# Reviewing a nanobody against a bacterial CRM domain-containing protein

The site on this bacterial CRM domain-containing protein posed a problem of mixed chemistry. A helix presented aromatic and aliphatic side chains among charged ones, while a loop near the C-terminus offered basic residues and backbone hydrogen-bonding groups. A binder had to cover the greasy surface without stranding the polar groups beside it.

Every structure and outcome here was computed, and none was tested experimentally.

Target sequence: MTQLKGFQRKYLRELAHSLKPVVSIGQKGITDAVIRTIDEALDTHELIKLKLLAFKEKDQKKEIIERIEVENKCEVAGTIGHTAILFRQHQDPEKRKITLP

Starting nanobody: EVQLVESGGGLVQPGGSLRLSCAASGYTSSLLTMGWYRQAPGKGREFVAAIFQNGRIFYADSVKGRFTISRDNSKNTVYLQMNSLRAEDTAVYYCAAYFGDLDYQRYWGQGTQVTVSS

The two are predicted to dock like this:
Amino acid sequence: MTQLKGFQRKYLRELAHSLKPVVSIGQKGITDAVIRTIDEALDTHELIKLKLLAFKEKDQKKEIIERIEVENKCEVAGTIGHTAILFRQHQDPEKRKITLP
Amino acid sequence: EVQLVESGGGLVQPGGSLRLSCAASGYTSSLLTMGWYRQAPGKGREFVAAIFQNGRIFYADSVKGRFTISRDNSKNTVYLQMNSLRAEDTAVYYCAAYFGDLDYQRYWGQGTQVTVSS
Repeated sequence: MTQLKGFQRKYLRELAHSLKPVVSIGQKGITDAVIRTIDEALDTHELIKLKLLAFKEKDQKKEIIERIEVENKCEVAGTIGHTAILFRQHQDPEKRKITLP
Repeated sequence: EVQLVESGGGLVQPGGSLRLSCAASGYTSSLLTMGWYRQAPGKGREFVAAIFQNGRIFYADSVKGRFTISRDNSKNTVYLQMNSLRAEDTAVYYCAAYFGDLDYQRYWGQGTQVTVSS
């Protein structure tokens, strides 16, 4: 999946509404450990929620999210307050947990 | 454990109508959404429609205006009213549900055949 459509992002946001964050990103930002944790979570769940704890500015959150999209090769379905919703479809169709609309 | 039971499939002529239903039971976590997917021979499962617990409804473009998803007041049963059926709607229709937990689980029904043929 190379790019989510707006309808798909809306669906994923609704599905993720009750999820708990799998990782929190603090003052140190994106570390190798954070990248690995996100990668493993995306491989397992495909749809995950992150918490951006120390980033009060909108531009800082945007930069962090954009870097995660590049580093983890994933897509952002949306942001709500201090959380971001990430999606990466598993390459093996047999392992996919989410069927996109 | 969790069971999804579909009914209402059958053979219908083009332009006809069918109403599918799906009843959910045996779950212990919060239901997030129920909906319908379909699979024609030689194709993967494709999304048809879903209704979330907050009432939000999603339709695939191919069925908008022809199909209506609804839920009864108990919220354990979902319906798909299919109008203006076409040959390309021929498929096995599967009820699906997502439940909210740490590792949200998707459940499928056994499927019900819908055949649109003259």

Numbering runs sequentially along each chain, not by an antibody scheme. All substitutions were in the binder, each step being made on and compared with the current lead.

At the start, binder CDR2 lay against the helix bearing target F7, K10, Y11, E14 and L15. CDR3 reached target L19, H45, L47 and the C-terminal loop, which framework Y37 and F47 also touched.

## Step 1: N54→R, R56→D

The N54→R, R56→D variant was predicted to bind far more weakly than the starting design. In CDR2, N54 had hydrogen-bonded to target E14, and R56 had formed a salt bridge with it. The variant could not be placed reliably, but an aspartate facing that glutamate would plausibly be repelled.

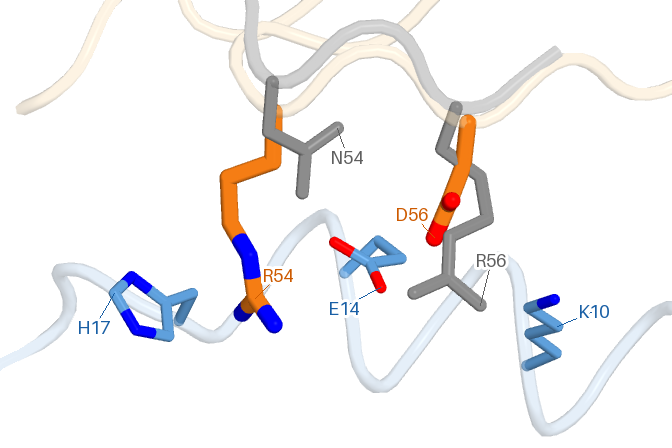
N54→R and R56→D near target K10, E14 and H17, with old side chains in gray, new ones in orange and target residues in blue. The close-ups each come from a single predicted structure, whose polar contacts are dashed; some don't hold up in repeat predictions, and the text doesn't count them.

## Step 2: A50→N, N54→R

The pair A50→N and N54→R was classed as lowering predicted affinity. A50, in CDR2, had only grazed target Y11. Both replacements were larger and may have crowded the helix, though the binding mode was too uncertain to tell.

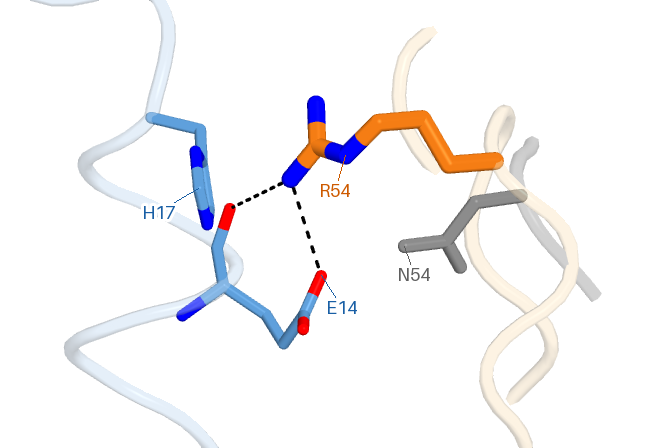
N54→R near target E14 and H17.

## Step 3: Y59→N

Computed affinity following Y59→N turned out higher, and this became the current lead. Either side chain at this CDR2 position merely brushed target F7, and binder Y98 lost a hydrogen bond to the backbone of target K97. The contacts did not explain the gain.

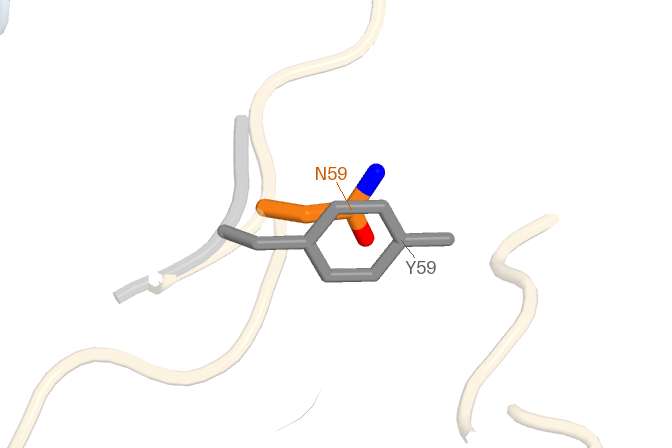
Y59→N, with no target residue close enough to draw.

## Step 4: L32→F, N59→D, L102→R

Introduced together, L32→F, N59→D and L102→R compromised predicted affinity. CDR1 position 32 lost its packing on target L15, while D59 stayed peripheral. In CDR3, R102 left target K20 for H45, packing there and hydrogen-bonding through backbone. Binder D103 lost its hold on H45, suggesting competition, and R106 lost its bond to the target K97 backbone.

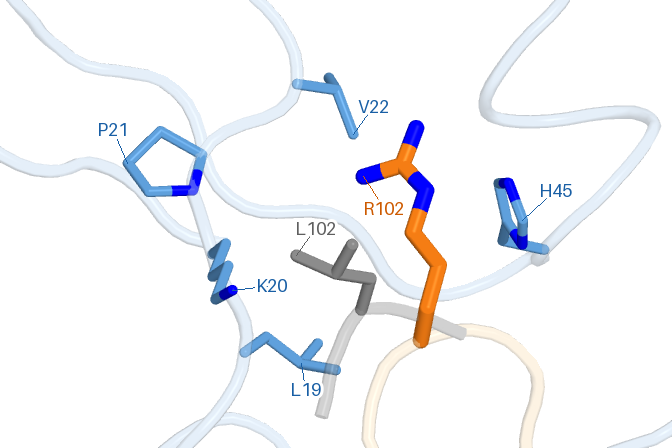
L102→R near target L19, K20, P21, V22 and H45.

## Step 5: D103→E, Y104→I, Q105→N

The D103→E, Y104→I, Q105→N form performed far better in the model and became the current lead. In CDR3, E103 kept the hydrogen bond and packing with target H45 and restored a salt bridge to target K97, perhaps through its longer reach. I104 stayed on target L15 and L19, a natural aliphatic match, but gave up the tyrosine's contacts with L47 and I98. Position 105 had no lasting contact either way. No substitution could be credited alone.

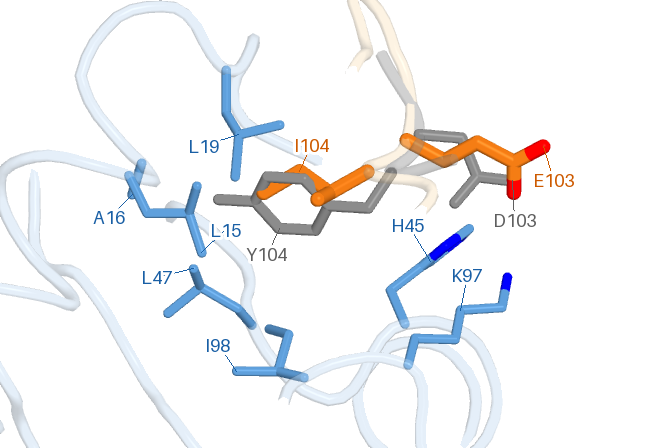
Y104→I and D103→E near target L15, A16, L19, H45, L47, K97 and I98.

## Step 6: F58→D, L102→V, R106→T

In silico, F58→D, L102→V and R106→T sharply lowered affinity, leaving no dependable pose. F58 in CDR2 had covered target F7, K10, Y11 and E14, and R106 in CDR3 had hydrogen-bonded to target T99 and the backbone of R96 and K97. L102 had been marginal. Trading a ring for an acid beside target E14 and shortening the arginine were both plausible costs.

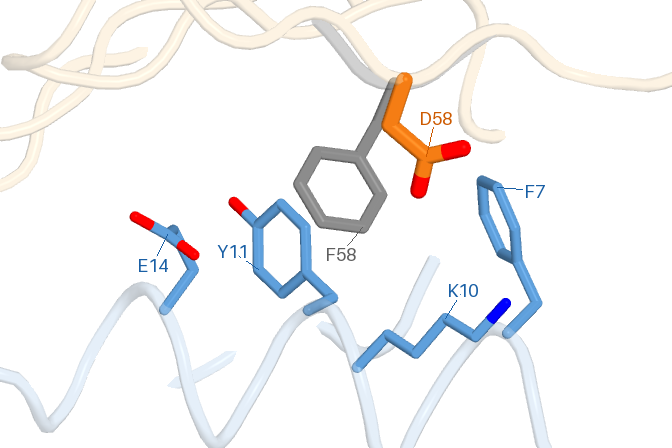
F58→D, laid onto the earlier design's pose, near target F7, K10, Y11 and E14.

## Step 7: R56→Y

The R56→Y variant was expected to bind more weakly than the current lead. Tyrosine still lay against target E14 but could not form the salt bridge. As a lone substitution, it suggested that positive charge mattered here beyond simple packing.

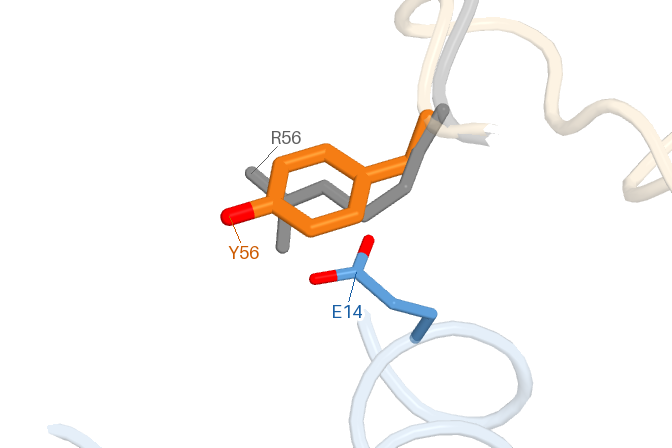
R56→Y beside target E14.

## Step 8: F52→S, N59→D, I104→L

The combination F52→S, N59→D and I104→L was classed as strongly lowering predicted affinity, with no trustworthy complex. F52 in CDR2 had spanned target Y11, E14 and L15, which serine was probably too small to cover. The charge at peripheral position 59 or the altered branching against target L15 and L19 may also have contributed.

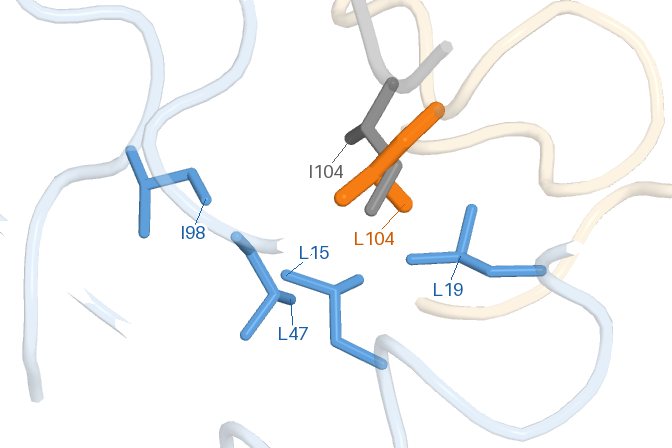
I104→L near target L15, L19, L47 and I98.

## Step 9: L32→Y, N54→L

Modelled affinity following L32→Y and N54→L turned out much lower. Y32 kept target L15 and added S18, whereas L54 lost the hydrogen bond to target E14 and found no stable contact. Leucine cannot donate to a carboxylate, a likely cost, although the bulkier Y32 could not be excluded.

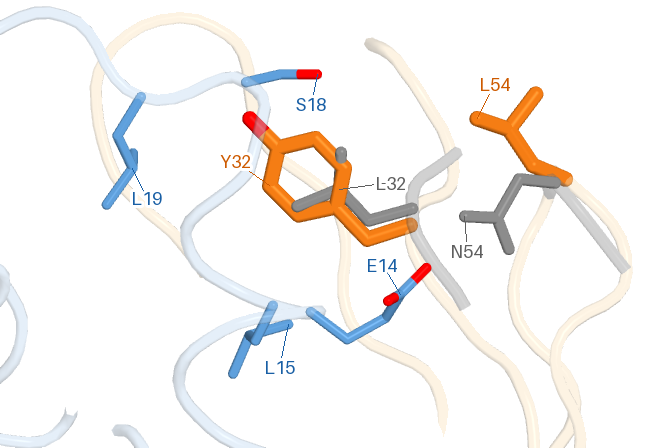
L32→Y and N54→L near target E14, L15, S18 and L19.

## Step 10: L32→P, E103→I

Introduced together, L32→P and E103→I severely compromised computed affinity. P32 came away from target L15, and I103 touched target H45 without the hydrogen bond or the K97 salt bridge. Binder T33, Y37 and D101 gained contacts with target L15, Y11 and K20, respectively, but these evidently did not compensate.

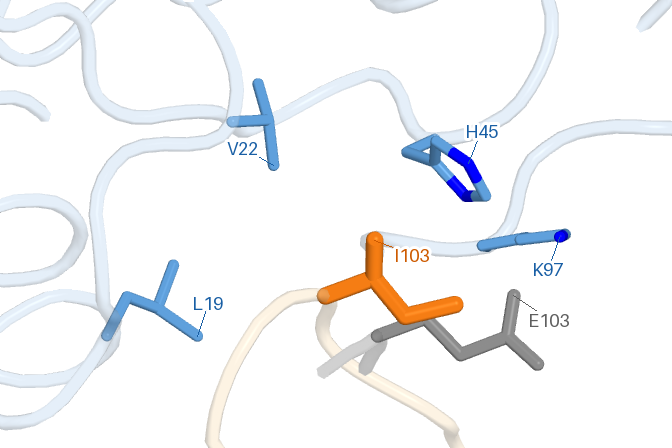
E103→I near target L19, V22, H45 and K97.

## Step 11: L32→I, N54→S, Y98→H

The L32→I, N54→S, Y98→H form was predicted to perform on a par with the current lead, which was retained. I32 still packed on target L15, and S54 still hydrogen-bonded to target E14. In CDR3, H98 kept target L15 and the T99 backbone bond, shifted its packing from I98 to T99, and added a bond to the K97 backbone. Binder I104 and R106 also gained loop contacts. Each replacement preserved its position's role, which probably explained the tolerance.

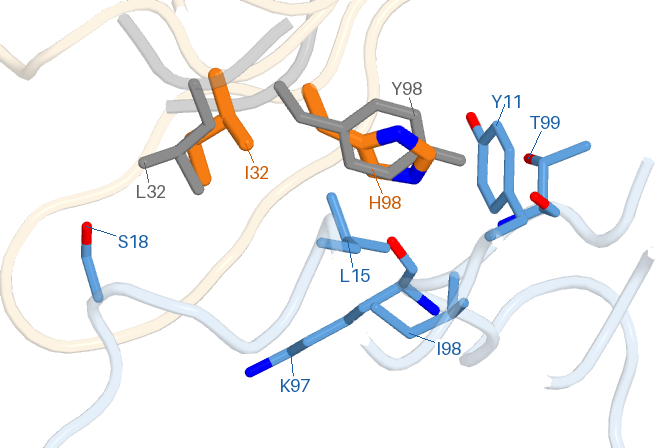
Y98→H and L32→I near target Y11, L15, S18, K97, I98 and T99.

## Step 12: F58→Y

In silico, F58→Y lowered affinity. The ring kept its packing on target F7, K10, Y11 and E14 and even added a hydrogen bond to the K10 backbone. The contacts gave no reason for the loss, though stripping water from the hydroxyl may have cost more than the bond returned.

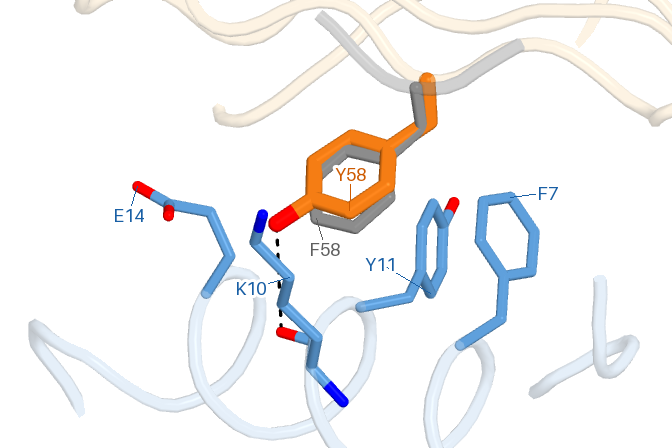
F58→Y near target F7, K10, Y11 and E14.

## Step 13: F58→Y, Y98→K, L102→F

The F58→Y, Y98→K, L102→F variant was predicted to bind far more weakly, and its placement was uncertain. Beyond the already unfavorable Y58, it replaced a ring lying on target L15 and I98 with a positive charge near a basic loop, a likely mismatch. The effect of enlarging the marginal L102 was unclear.

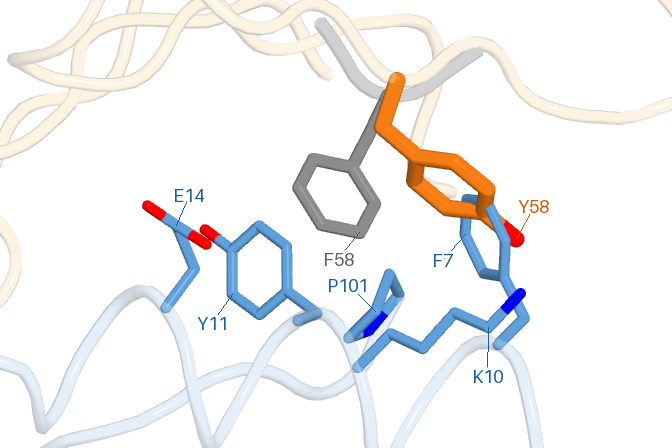
F58→Y, laid onto the earlier design's pose, near target F7, K10, Y11, E14 and P101.

## Step 14: L32→I, G100→L

The pair L32→I and G100→L was classed as enhancing predicted affinity and became the current lead. I32 maintained the packing on target L15. In CDR3, leucine reached target S18, where glycine had made no lasting contact. Added coverage or a less flexible loop may have helped, but neither substitution was tested alone.

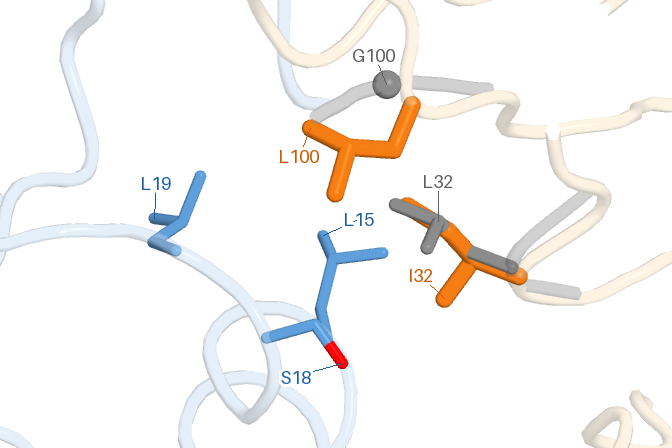
L32→I and G100→L near target L15, S18 and L19.

## Step 15: N54→S, F99→V, R106→V

Predicted affinity following N54→S, F99→V and R106→V turned out lower. S54 kept the bond to target E14, and CDR3 position 99 had no persistent contact before or after. V106 only skimmed target K97 and lost the hydrogen bonds to T99 and the R96 backbone, the likeliest cost. Binder F47 also slipped off target Y11.

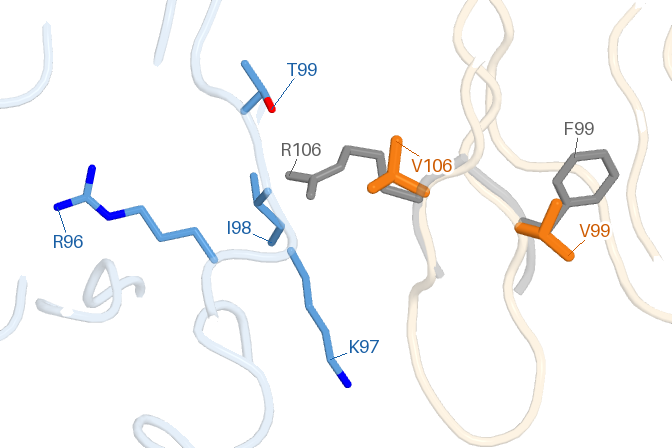
R106→V and F99→V near target R96, K97, I98 and T99.

## Step 16: F52→G, R56→K, Y98→F

Introduced together, F52→G, R56→K and Y98→F badly compromised modelled affinity, and no reliable pose emerged. Glycine removed the ring covering target Y11, E14 and L15, while phenylalanine lacked the hydroxyl that had presumably bonded to the target T99 backbone. Lysine at least preserved the charge facing target E14.

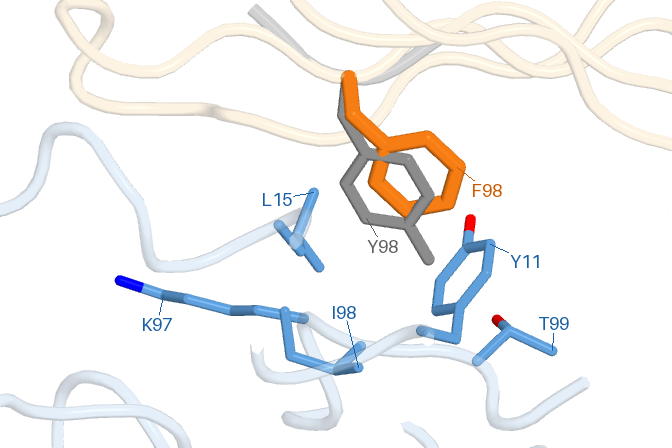
Y98→F, laid onto the earlier design's pose, near target Y11, L15, K97, I98 and T99.

## Step 17: N59→Y

The N59→Y form performed about as well in the model as the current lead, which stayed in place. Both residues scarcely met target F7. This neutral reversal suggested that the gain in step 3 depended on context or reflected variability in the predictions.

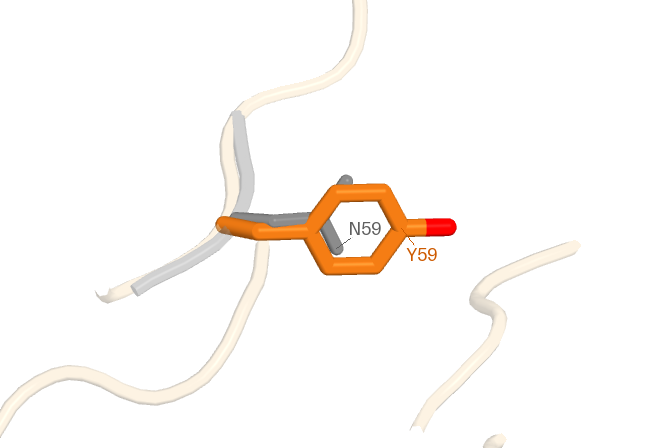
N59→Y, with no target residue within drawing range.

## Step 18: F52→L, R56→K, L100→R

In silico, F52→L, R56→K and L100→R greatly lowered affinity. K56 kept the salt bridge to target E14, and R100 added hydrogen bonds to target S18. However, L52 touched only target E14, losing Y11 and L15, and binder F47 also left Y11. The lost hydrophobic packing probably outweighed the polar gains.

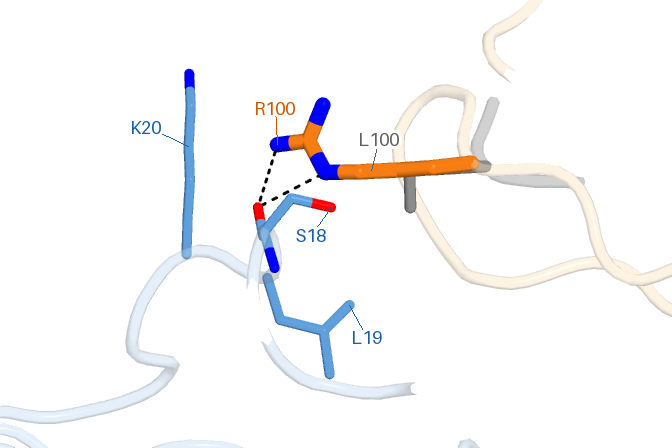
L100→R near target S18, L19 and K20.

## Step 19: F52→L, F58→Y, E103→L

The F52→L, F58→Y, E103→L variant was expected to bind far more weakly and could not be positioned with confidence. It altered both CDR2 rings on the helix and removed the acid that had engaged target H45 and K97. Any of these could have contributed.

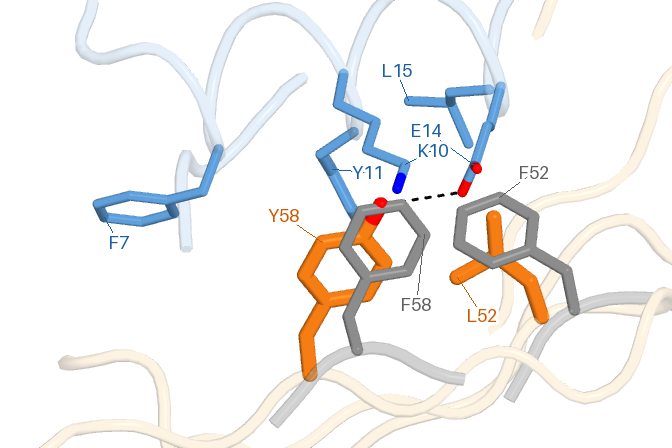
F58→Y and F52→L near target F7, K10, Y11, E14 and L15.

## The resulting design

The best design came from step 14 and carried L32→I, Y59→N, G100→L, D103→E, Y104→I and Q105→N. It was predicted to bind far better than the start, with a confidently modelled interface.

Final sequence: EVQLVESGGGLVQPGGSLRLSCAASGYTSSLITMGWYRQAPGKGREFVAAIFQNGRIFNADSVKGRFTISRDNSKNTVYLQMNSLRAEDTAVYYCAAYFLDLEINRYWGQGTQVTVSS

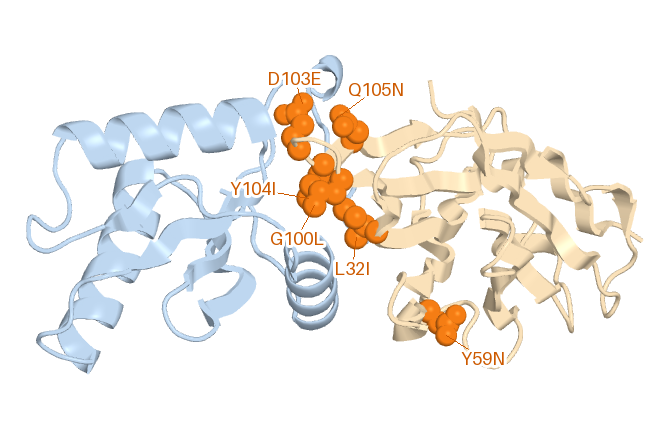
The whole final complex, with the target in pale blue, the binder in pale orange and side chains differing from the start as orange spheres.

## What the target wanted

On the helix, the predictions favored phenylalanine at binder positions 52 and 58, covering the surface around target Y11. Beside these rings, target E14 was best served by R56 and a small hydrogen-bond donor at 54, either asparagine or serine. Aliphatic residues at binder 32, 100 and 104 suited target L15, S18 and L19.

Elsewhere, the predictions favored glutamate at binder 103 for target H45 and K97. The C-terminal loop suited a hydrogen-bonding ring at binder 98 and arginine at 106, supported by the unvaried framework Y37 and F47.

The modelled results argued against shrinking F52, adding a hydroxyl or acid at 58, removing the charge at 56 or 103, and shortening R106. Only R56→Y and F58→Y were isolated among those changes, so the rest remained inferences from combined substitutions.